The target is a MIP18 family-like domain-containing protein: MVTEEKIRAALKECYDPEIPVNIVDLGLIYDIRIDGDNVEVDMTLTAPGCPMHVPMSEDARQKIEAIDGVKSAKVNVVWDPPWSPERLSSDAKKALGFGA

The starting binder is an antibody Fv: VH: QVQLVQSGAEVKKPGASVKVSCKASGYDFKKYQTNWVRQAPGQGLEWMGWIKPYFDYADYAQKVQGRVTMTADTSTSTAYMDLRSLRSDDTAVYYCARGNSIQESLGMDVWGQGTTVTVSS VL: DIVMTQTPLSLSVTPGQPASISCKSSQSLLDEEGINYLYWYLQKPGQPPQLLIYEASNRASGVPDRFSGSGSGTDFTLKISRVEAEDVGIYYCMQTWENPFTFGQGTKVEIK

Backbone model:
């Protein structure tokens, strides 16, 4: 059965091209929508207007489609609301020097 | 080899603004925070804030919040500190300093030469 | 704000003799992994500050081994085992535990 938990686990295998932190811990995942075997994800980036959003969203899409029971995945890159450091997990804040 | 070079001295009147530049070389500028620290004549060191260029995000000391903007241009490896609504007690030497990177936590390990800003009527 | 208190504020030292500077923070700088967010800087006359000690006890690159840092939590010490003429200047401790980062008042070290 496709679950949000499984989708987040797959997305934790996706990384920013220049930061050794996965996109879930970076707080880049805004929404996950599951309709049966079809998955749609809204994600953002830390740098506005960066052309690297295509490789990152395609990596995320492929990782989700690799989950057993997923027939299709769509990853939308969204810019509103803008990303902010408050979205970082506790571990990511520490690793990136935002909280000590 | 690692180096920060700052813009030259400034003389300003109260109410004006000043923008100090800090050119980095010898390291991956966008992956390091750049701090701004000032020192009034005969006084100690006062941290003003930092910028993390990778995230285009700055954090400011509350004392200067609302009057300061810190920016970075990664294409030129240059940090900027813009201080507005200058007062005579803003007279100081302004330093930029390389701070922690994504990978290393060494504190402010490399400093610019300082920029003297004098605010007088 | 975390208040950093240095003692003494001034030292006059005979060359070759030891010196010791205390830094106390108004709250603990020690994290759950045993890291102290405490740094020591030297500002020589007419120069920008330079890093001596990071994370309370680690010498920065190029710093002579006569400099050592110790302490944990709220109480920290910088020691110079044999003071040399080039060591004159103002020594600052600094914390990066929280915004704003704060410095001690400074300790001026002179040769007598």
């Amino acid at each position: 059965m496709v679950t949000e938990e499984k989708i987040r686990a797959a997305l934790k295998e996706c990384y920013d091209p220049e930061i050794p932190v996965n996109i879930v811990d970076l707080g880049l995942i805004y929404d996950i929508r599951i309709d049966g075997d079809n998955v749609e994800v809204d994600m953002t980036l830390t740098a506005p207007g960066c052309p690297m959003h295509v490789p990152m969203s395609e990596d995320a899409r492929q990782k989700i489609e690799a989950i057993d029971g997923v027939k299709s995945a769509k990853v939308n890159v969204v810019w509103d609301p803008p990303w902010s450091p408050e979205r970082l997990s506790s571990d990511a804040k520490k690793a990136l020097g935002f909280g000590a | 080899q690692v180096q920060l070079v700052q813009s030259g001295a400034e003389v300003k009147k109260p109410g004006a603004s000043v923008k100090v530049s800090c050119k980095a070389s010898g390291y991956d500028f966008k992956k390091y925070q750049t701090n701004w620290v000032r020192q009034a004549p005969g006084q100690g060191l006062e941290w003003m804030g930092w910028i993390k260029p990778y995230f285009d995000y700055a954090d400011y000391a509350q004392k200067v919040q609302g009057r300061v903007t810190m920016t970075a241009d990664t294409s030129t490896s240059t940090a900027y500190m813009d201080l507005r609504s200058l007062r005579s007690d803003d007279t100081a030497v302004y330093y930029c300093a390389r701070g922690n990177s994504i990978q290393e936590s060494l504190g402010m390990d490399v400093w610019g030469q300082g920029t003297t800003v004098t605010v007088s009527s | 704000d975390i208040v950093m208190t240095q003692t003494p504020l001034s030292l006059s030292v005979t060359p070759g003799q030891p010196a010791s500077i205390s830094c106390k923070s108004s709250q603990s700088l020690l994290d759950e992994e045993g890291i102290n967010y405490l740094y020591w800087y030297l500002q020589k006359p007419g120069q920008p500050p330079q890093l001596l000690i990071y994370e309370a006890s680690n010498r920065a690159s190029g710093v002579p081994d006569r400099f050592s840092g110790s302490g944990s939590g709220t109480d920290f010490t910088l020691k110079i085992s044999r003071v040399e003429a080039e060591d004159v200047g103002i020594y600052y401790c600094m914390q990066t535990w929280e915004n704003p980062f704060t410095f001690g008042q400074g300790t001026k070290v002179e040769i007598k």

The site combines target loops around E18, I19, W83 and F98 with helical residues such as P85, K94 and L96. Heavy-chain W50, K52, F55 and Y57 gather around target F98, while heavy-chain Y54, F55 and I102 cover target I19. Salt bridges join heavy-chain K30 to target E18 and light-chain E33 to target K94. Numbering runs sequentially along each chain.

All structures and outcomes here are computational predictions, judged at the interface rather than measured.

The first variant is heavy-chain K31G+Y54H. K31, in CDR-H1, only grazes target E18, while Y54, in CDR-H2, hydrogen-bonds to target D16 and rests against D16, E18 and I19. The pair ranks lower than the start, which remains the parent sequence. No reliable pose emerges, so the cause is uncertain: histidine may cover less surface, or glycine may loosen its loop.

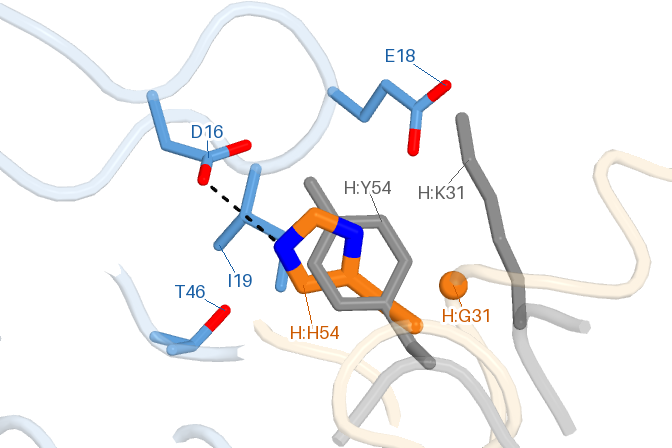
Heavy-chain K31G+Y54H near target D16, E18, I19 and T46, with old side chains gray, new ones orange and target residues blue. Here and below, any dashes link polar atoms that lie close in one sampled model; the description keeps to bonds found in a majority of the models.

Light-chain D31Y replaces a CDR-L1 aspartate that just reaches target K94. It is predicted to boost binding and joins the parent sequence. The tyrosine hydrogen-bonds to target D91 and lies against D91 and K94, so a neutral ring probably suits this spot better than an acid near another acid. Elsewhere, heavy-chain K31 takes over the target E18 salt bridge from K30, heavy-chain Q103 bonds to the E18 backbone, and heavy-chain Y54 loses its bond to target D16.

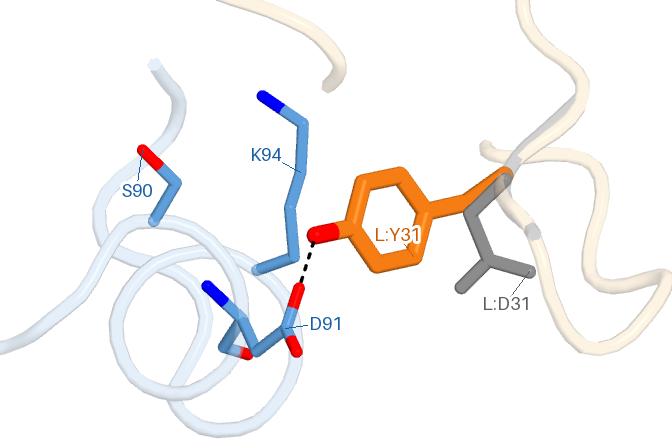
Light-chain D31Y beside target S90, D91 and K94, with the old binder laid onto the new pose.

Heavy-chain Q33H changes a CDR-H1 glutamine in faint contact with target L96 and G97. By the model, this variant is far less likely to bind, and it is dropped. It cannot be placed with confidence, and the glutamine's sparse contacts do not explain so large an effect.

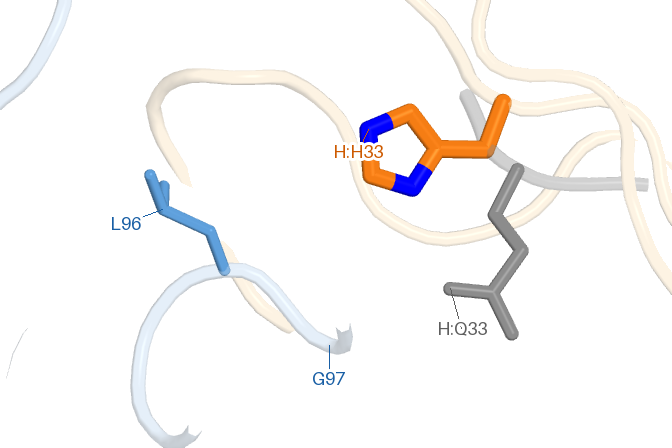
Heavy-chain Q33H next to target L96 and G97.

Light-chain E33N+T96D removes an acid from CDR-L1 and adds one to CDR-L3. In the current parent sequence, E33 has no consistent target contact and T96 only brushes target G99. The variant ranks higher, and both mutations are carried forward. Neither new residue touches the target any more than before, although heavy-chain S105 gains a hydrogen bond to the backbone of target A95. The benefit may be indirect, and it cannot be assigned to either mutation.

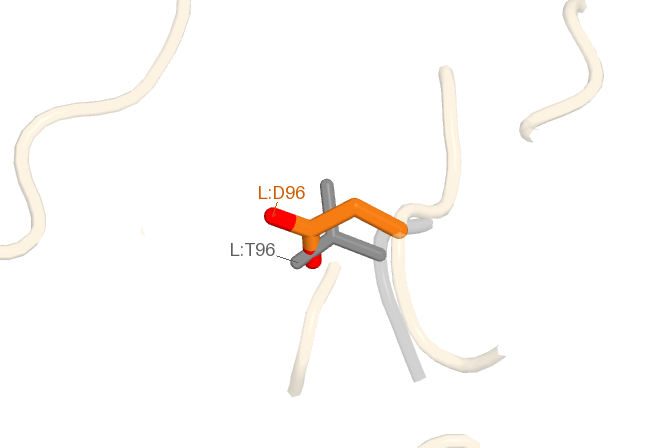
Light-chain T96D, with no target residue near enough to be drawn.

Heavy-chain S105L replaces that CDR-H3 serine, removing the hydroxyl that bonds to target A95. The result is expected to be a stronger binder and becomes the parent sequence. Leucine settles against target A95 and L96, while light-chain Y37 gains a bond to the target K94 backbone and light-chain F101 meets target G99. Covering this nonpolar patch of helix seems to be worth more than the serine's hydrogen bond.

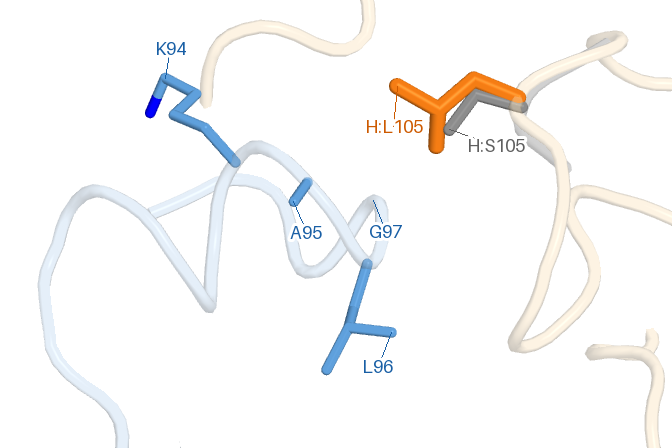
Heavy-chain S105L alongside target K94, A95, L96 and G97.

Next comes heavy-chain I102F + light-chain F101Y. The isoleucine, in CDR-H3, sits against target E18 and I19, and the CDR-L3 phenylalanine against target G99. This combination ranks worse and is set aside. Heavy-chain F102 contacts target I19 and P20, light-chain Y101 only skims target G97, and heavy-chain L105 loses touch with target L96. Added bulk may displace neighbors, though either mutation could be responsible.

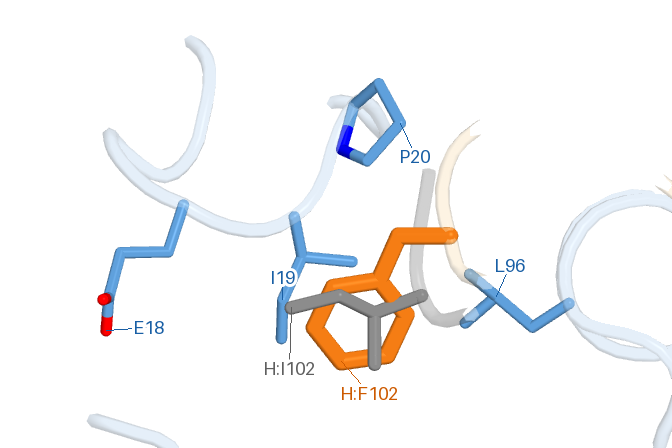
Heavy-chain I102F among target E18, I19, P20 and L96.

Heavy-chain I102V + light-chain Y31T shortens both the isoleucine on target E18 and I19 and the tyrosine on target D91 and K94. It is predicted to diminish binding sharply, so the parent sequence stays. Valine makes only glancing contacts, and threonine has no stable partner on the target. Both side chains appear too short for their places, but their shares of the loss are unknown.

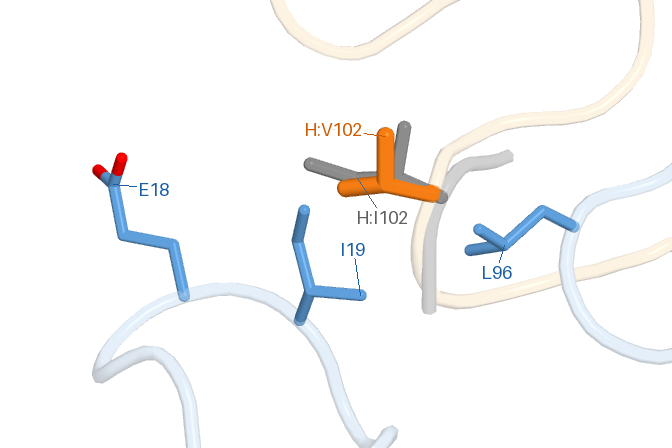
Heavy-chain I102V near target E18, I19 and L96.

Heavy-chain I102K + light-chain Y31H alters the same positions, putting a positive charge by target E18 and I19 and a smaller ring by target D91 and K94. The variant ranks far lower and is not kept. Lysine does form a salt bridge with target E18, but heavy-chain K31 and Y54 lose their hold on that residue. Histidine keeps the hydrogen bond to target D91 without packing against it. The lysine may simply compete with existing partners, although the histidine could also contribute.

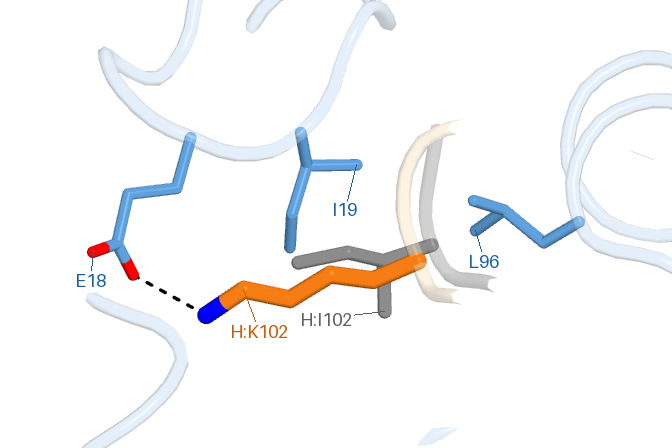
Heavy-chain I102K with target E18, I19 and L96.

Heavy-chain I102Y changes only the isoleucine lying against target E18 and I19. This is expected to be a much weaker binder, and the isoleucine stays. Tyrosine contacts target I19 and L96, while target E18 loses its links to heavy-chain K31 and Q103. Together with the paired variants, this suggests that a medium-sized, branched hydrophobic residue best fits the arrangement around E18.

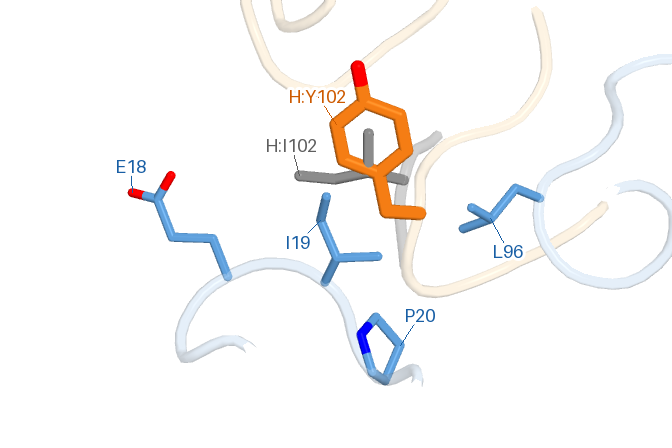
Heavy-chain I102Y beside target E18, I19, P20 and L96.

Light-chain Y37S removes a CDR-L1 ring that leans on target K94 and hydrogen-bonds to its backbone. The model finds the variant less likely to bind, leaving the parent sequence unchanged. Serine makes no lasting target contact, and light-chain Y31 lets go of target D91, although light-chain W97 picks up target A100. The tyrosine probably provides the reach needed to bring a hydroxyl to the helix.

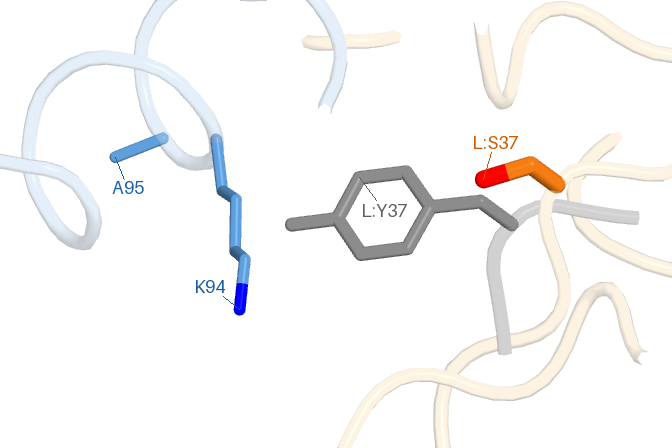
Light-chain Y37S next to target K94 and A95.

In CDR-H2, heavy-chain W50Y swaps an aromatic residue resting on target F98 for a smaller one. It ranks about level with the parent sequence, which keeps W50. Tyrosine preserves the packing and adds a hydrogen bond to the F98 backbone. Either ring apparently serves, and the extra bond brings no clear net gain.

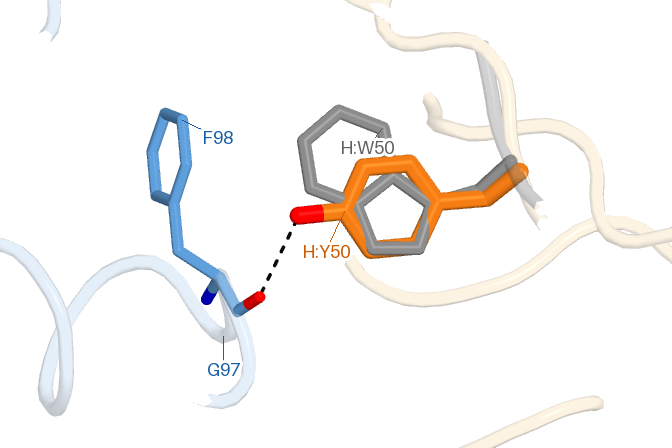
Heavy-chain W50Y near target G97 and F98.

Heavy-chain F55W enlarges the CDR-H2 ring nestled among target I19, W83, P85 and F98. Predicted binding is essentially unchanged, and F55 is retained. Tryptophan touches the same residues, while heavy-chain I102 slips off target E18. This hydrophobic patch seems to accept a larger ring without rewarding it.

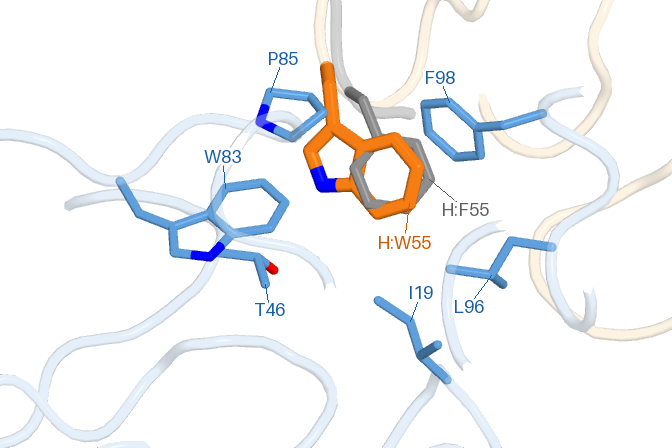
Heavy-chain F55W among target I19, W83, P85 and F98.

Heavy-chain F55T + light-chain D96I replaces the phenylalanine in that patch and the aspartate that lightly touches target G99. The variant ranks far worse and is discarded. There is no dependable pose to inspect. Losing the ring from a hydrophobic cluster is a plausible cause, given that tryptophan is tolerated, but the light-chain mutation cannot be ruled out.

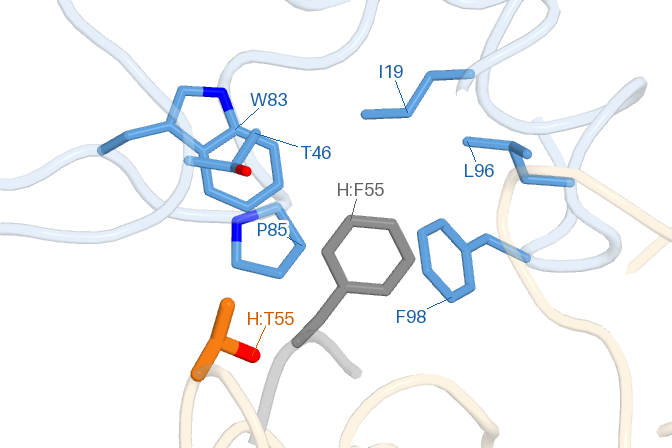
Heavy-chain F55T with target I19, W83, P85 and F98.

Heavy-chain Q103L changes the CDR-H3 glutamine that hydrogen-bonds to the backbone of target E18. The ranking hardly moves, so the parent sequence stands. Leucine lies against target P20 instead, and heavy-chain I102 loses contact with target I19. The new packing may roughly offset these losses, which suggests that the glutamine's bond is replaceable.

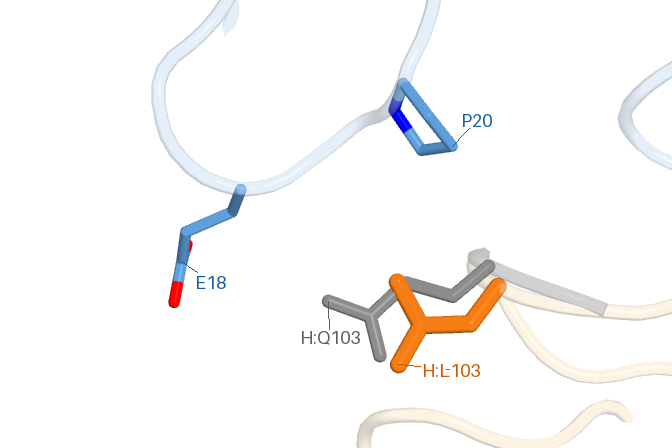
Heavy-chain Q103L beside target E18 and P20.

Light-chain N99Y sits in CDR-L3, where the asparagine's backbone hydrogen-bonds to the backbone of target G99. The mutation is predicted to diminish binding and is not adopted. Tyrosine bonds to the target F98 backbone and contacts F98 and G99, and light-chain W97 gains a backbone bond to target A100. However, the original G99 bond disappears, as does the packing of light-chain F101 there. A close fit to this glycine may matter more than the added contacts.

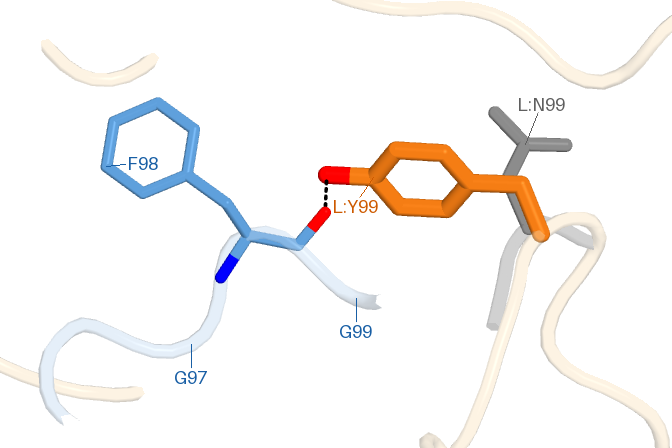
Light-chain N99Y near target G97, F98 and G99.

The best design overall carries heavy-chain S105L and light-chain D31Y+E33N+T96D. It ranks far higher than the start, and its interface is predicted with confidence.

Its sequence is: VH: QVQLVQSGAEVKKPGASVKVSCKASGYDFKKYQTNWVRQAPGQGLEWMGWIKPYFDYADYAQKVQGRVTMTADTSTSTAYMDLRSLRSDDTAVYYCARGNSIQELLGMDVWGQGTTVTVSS VL: DIVMTQTPLSLSVTPGQPASISCKSSQSLLYENGINYLYWYLQKPGQPPQLLIYEASNRASGVPDRFSGSGSGTDFTLKISRVEAEDVGIYYCMQDWENPFTFGQGTKVEIK

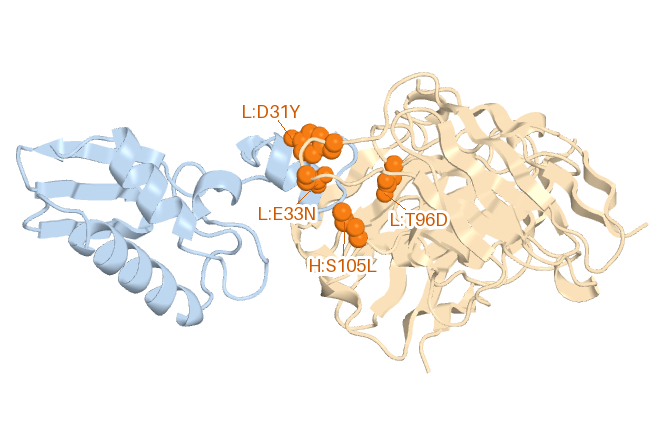
The whole final complex, with the target pale blue, the binder pale orange and side chains that differ from the start as orange spheres.

Against this target, the predictions favor aromatic cover for the hydrophobic surface formed by target I19, W83, P85 and F98. Heavy-chain positions 50, 55 and 57 supply it, with tryptophan or tyrosine acceptable at 50 and phenylalanine or tryptophan at 55. Along the target helix, they favor tyrosines at light-chain 31 and 37 to reach target D91 and K94, and leucine at heavy-chain 105 to cover target A95 and L96. Target E18 is held by heavy-chain K31, Y54 and I102, which offer a positive charge, a hydrogen-bonding ring and a branched hydrophobic side chain. Heavy-chain 103 can be glutamine or leucine.

The predictions argue against trimming the light-chain tyrosines, replacing heavy-chain I102, or putting a bulky ring at light-chain 99 beside target G99. They also favor keeping heavy-chain Q33 over histidine, despite how little it touches. A new hydrogen bond or salt bridge is not enough by itself, and has to be weighed against the contacts it displaces.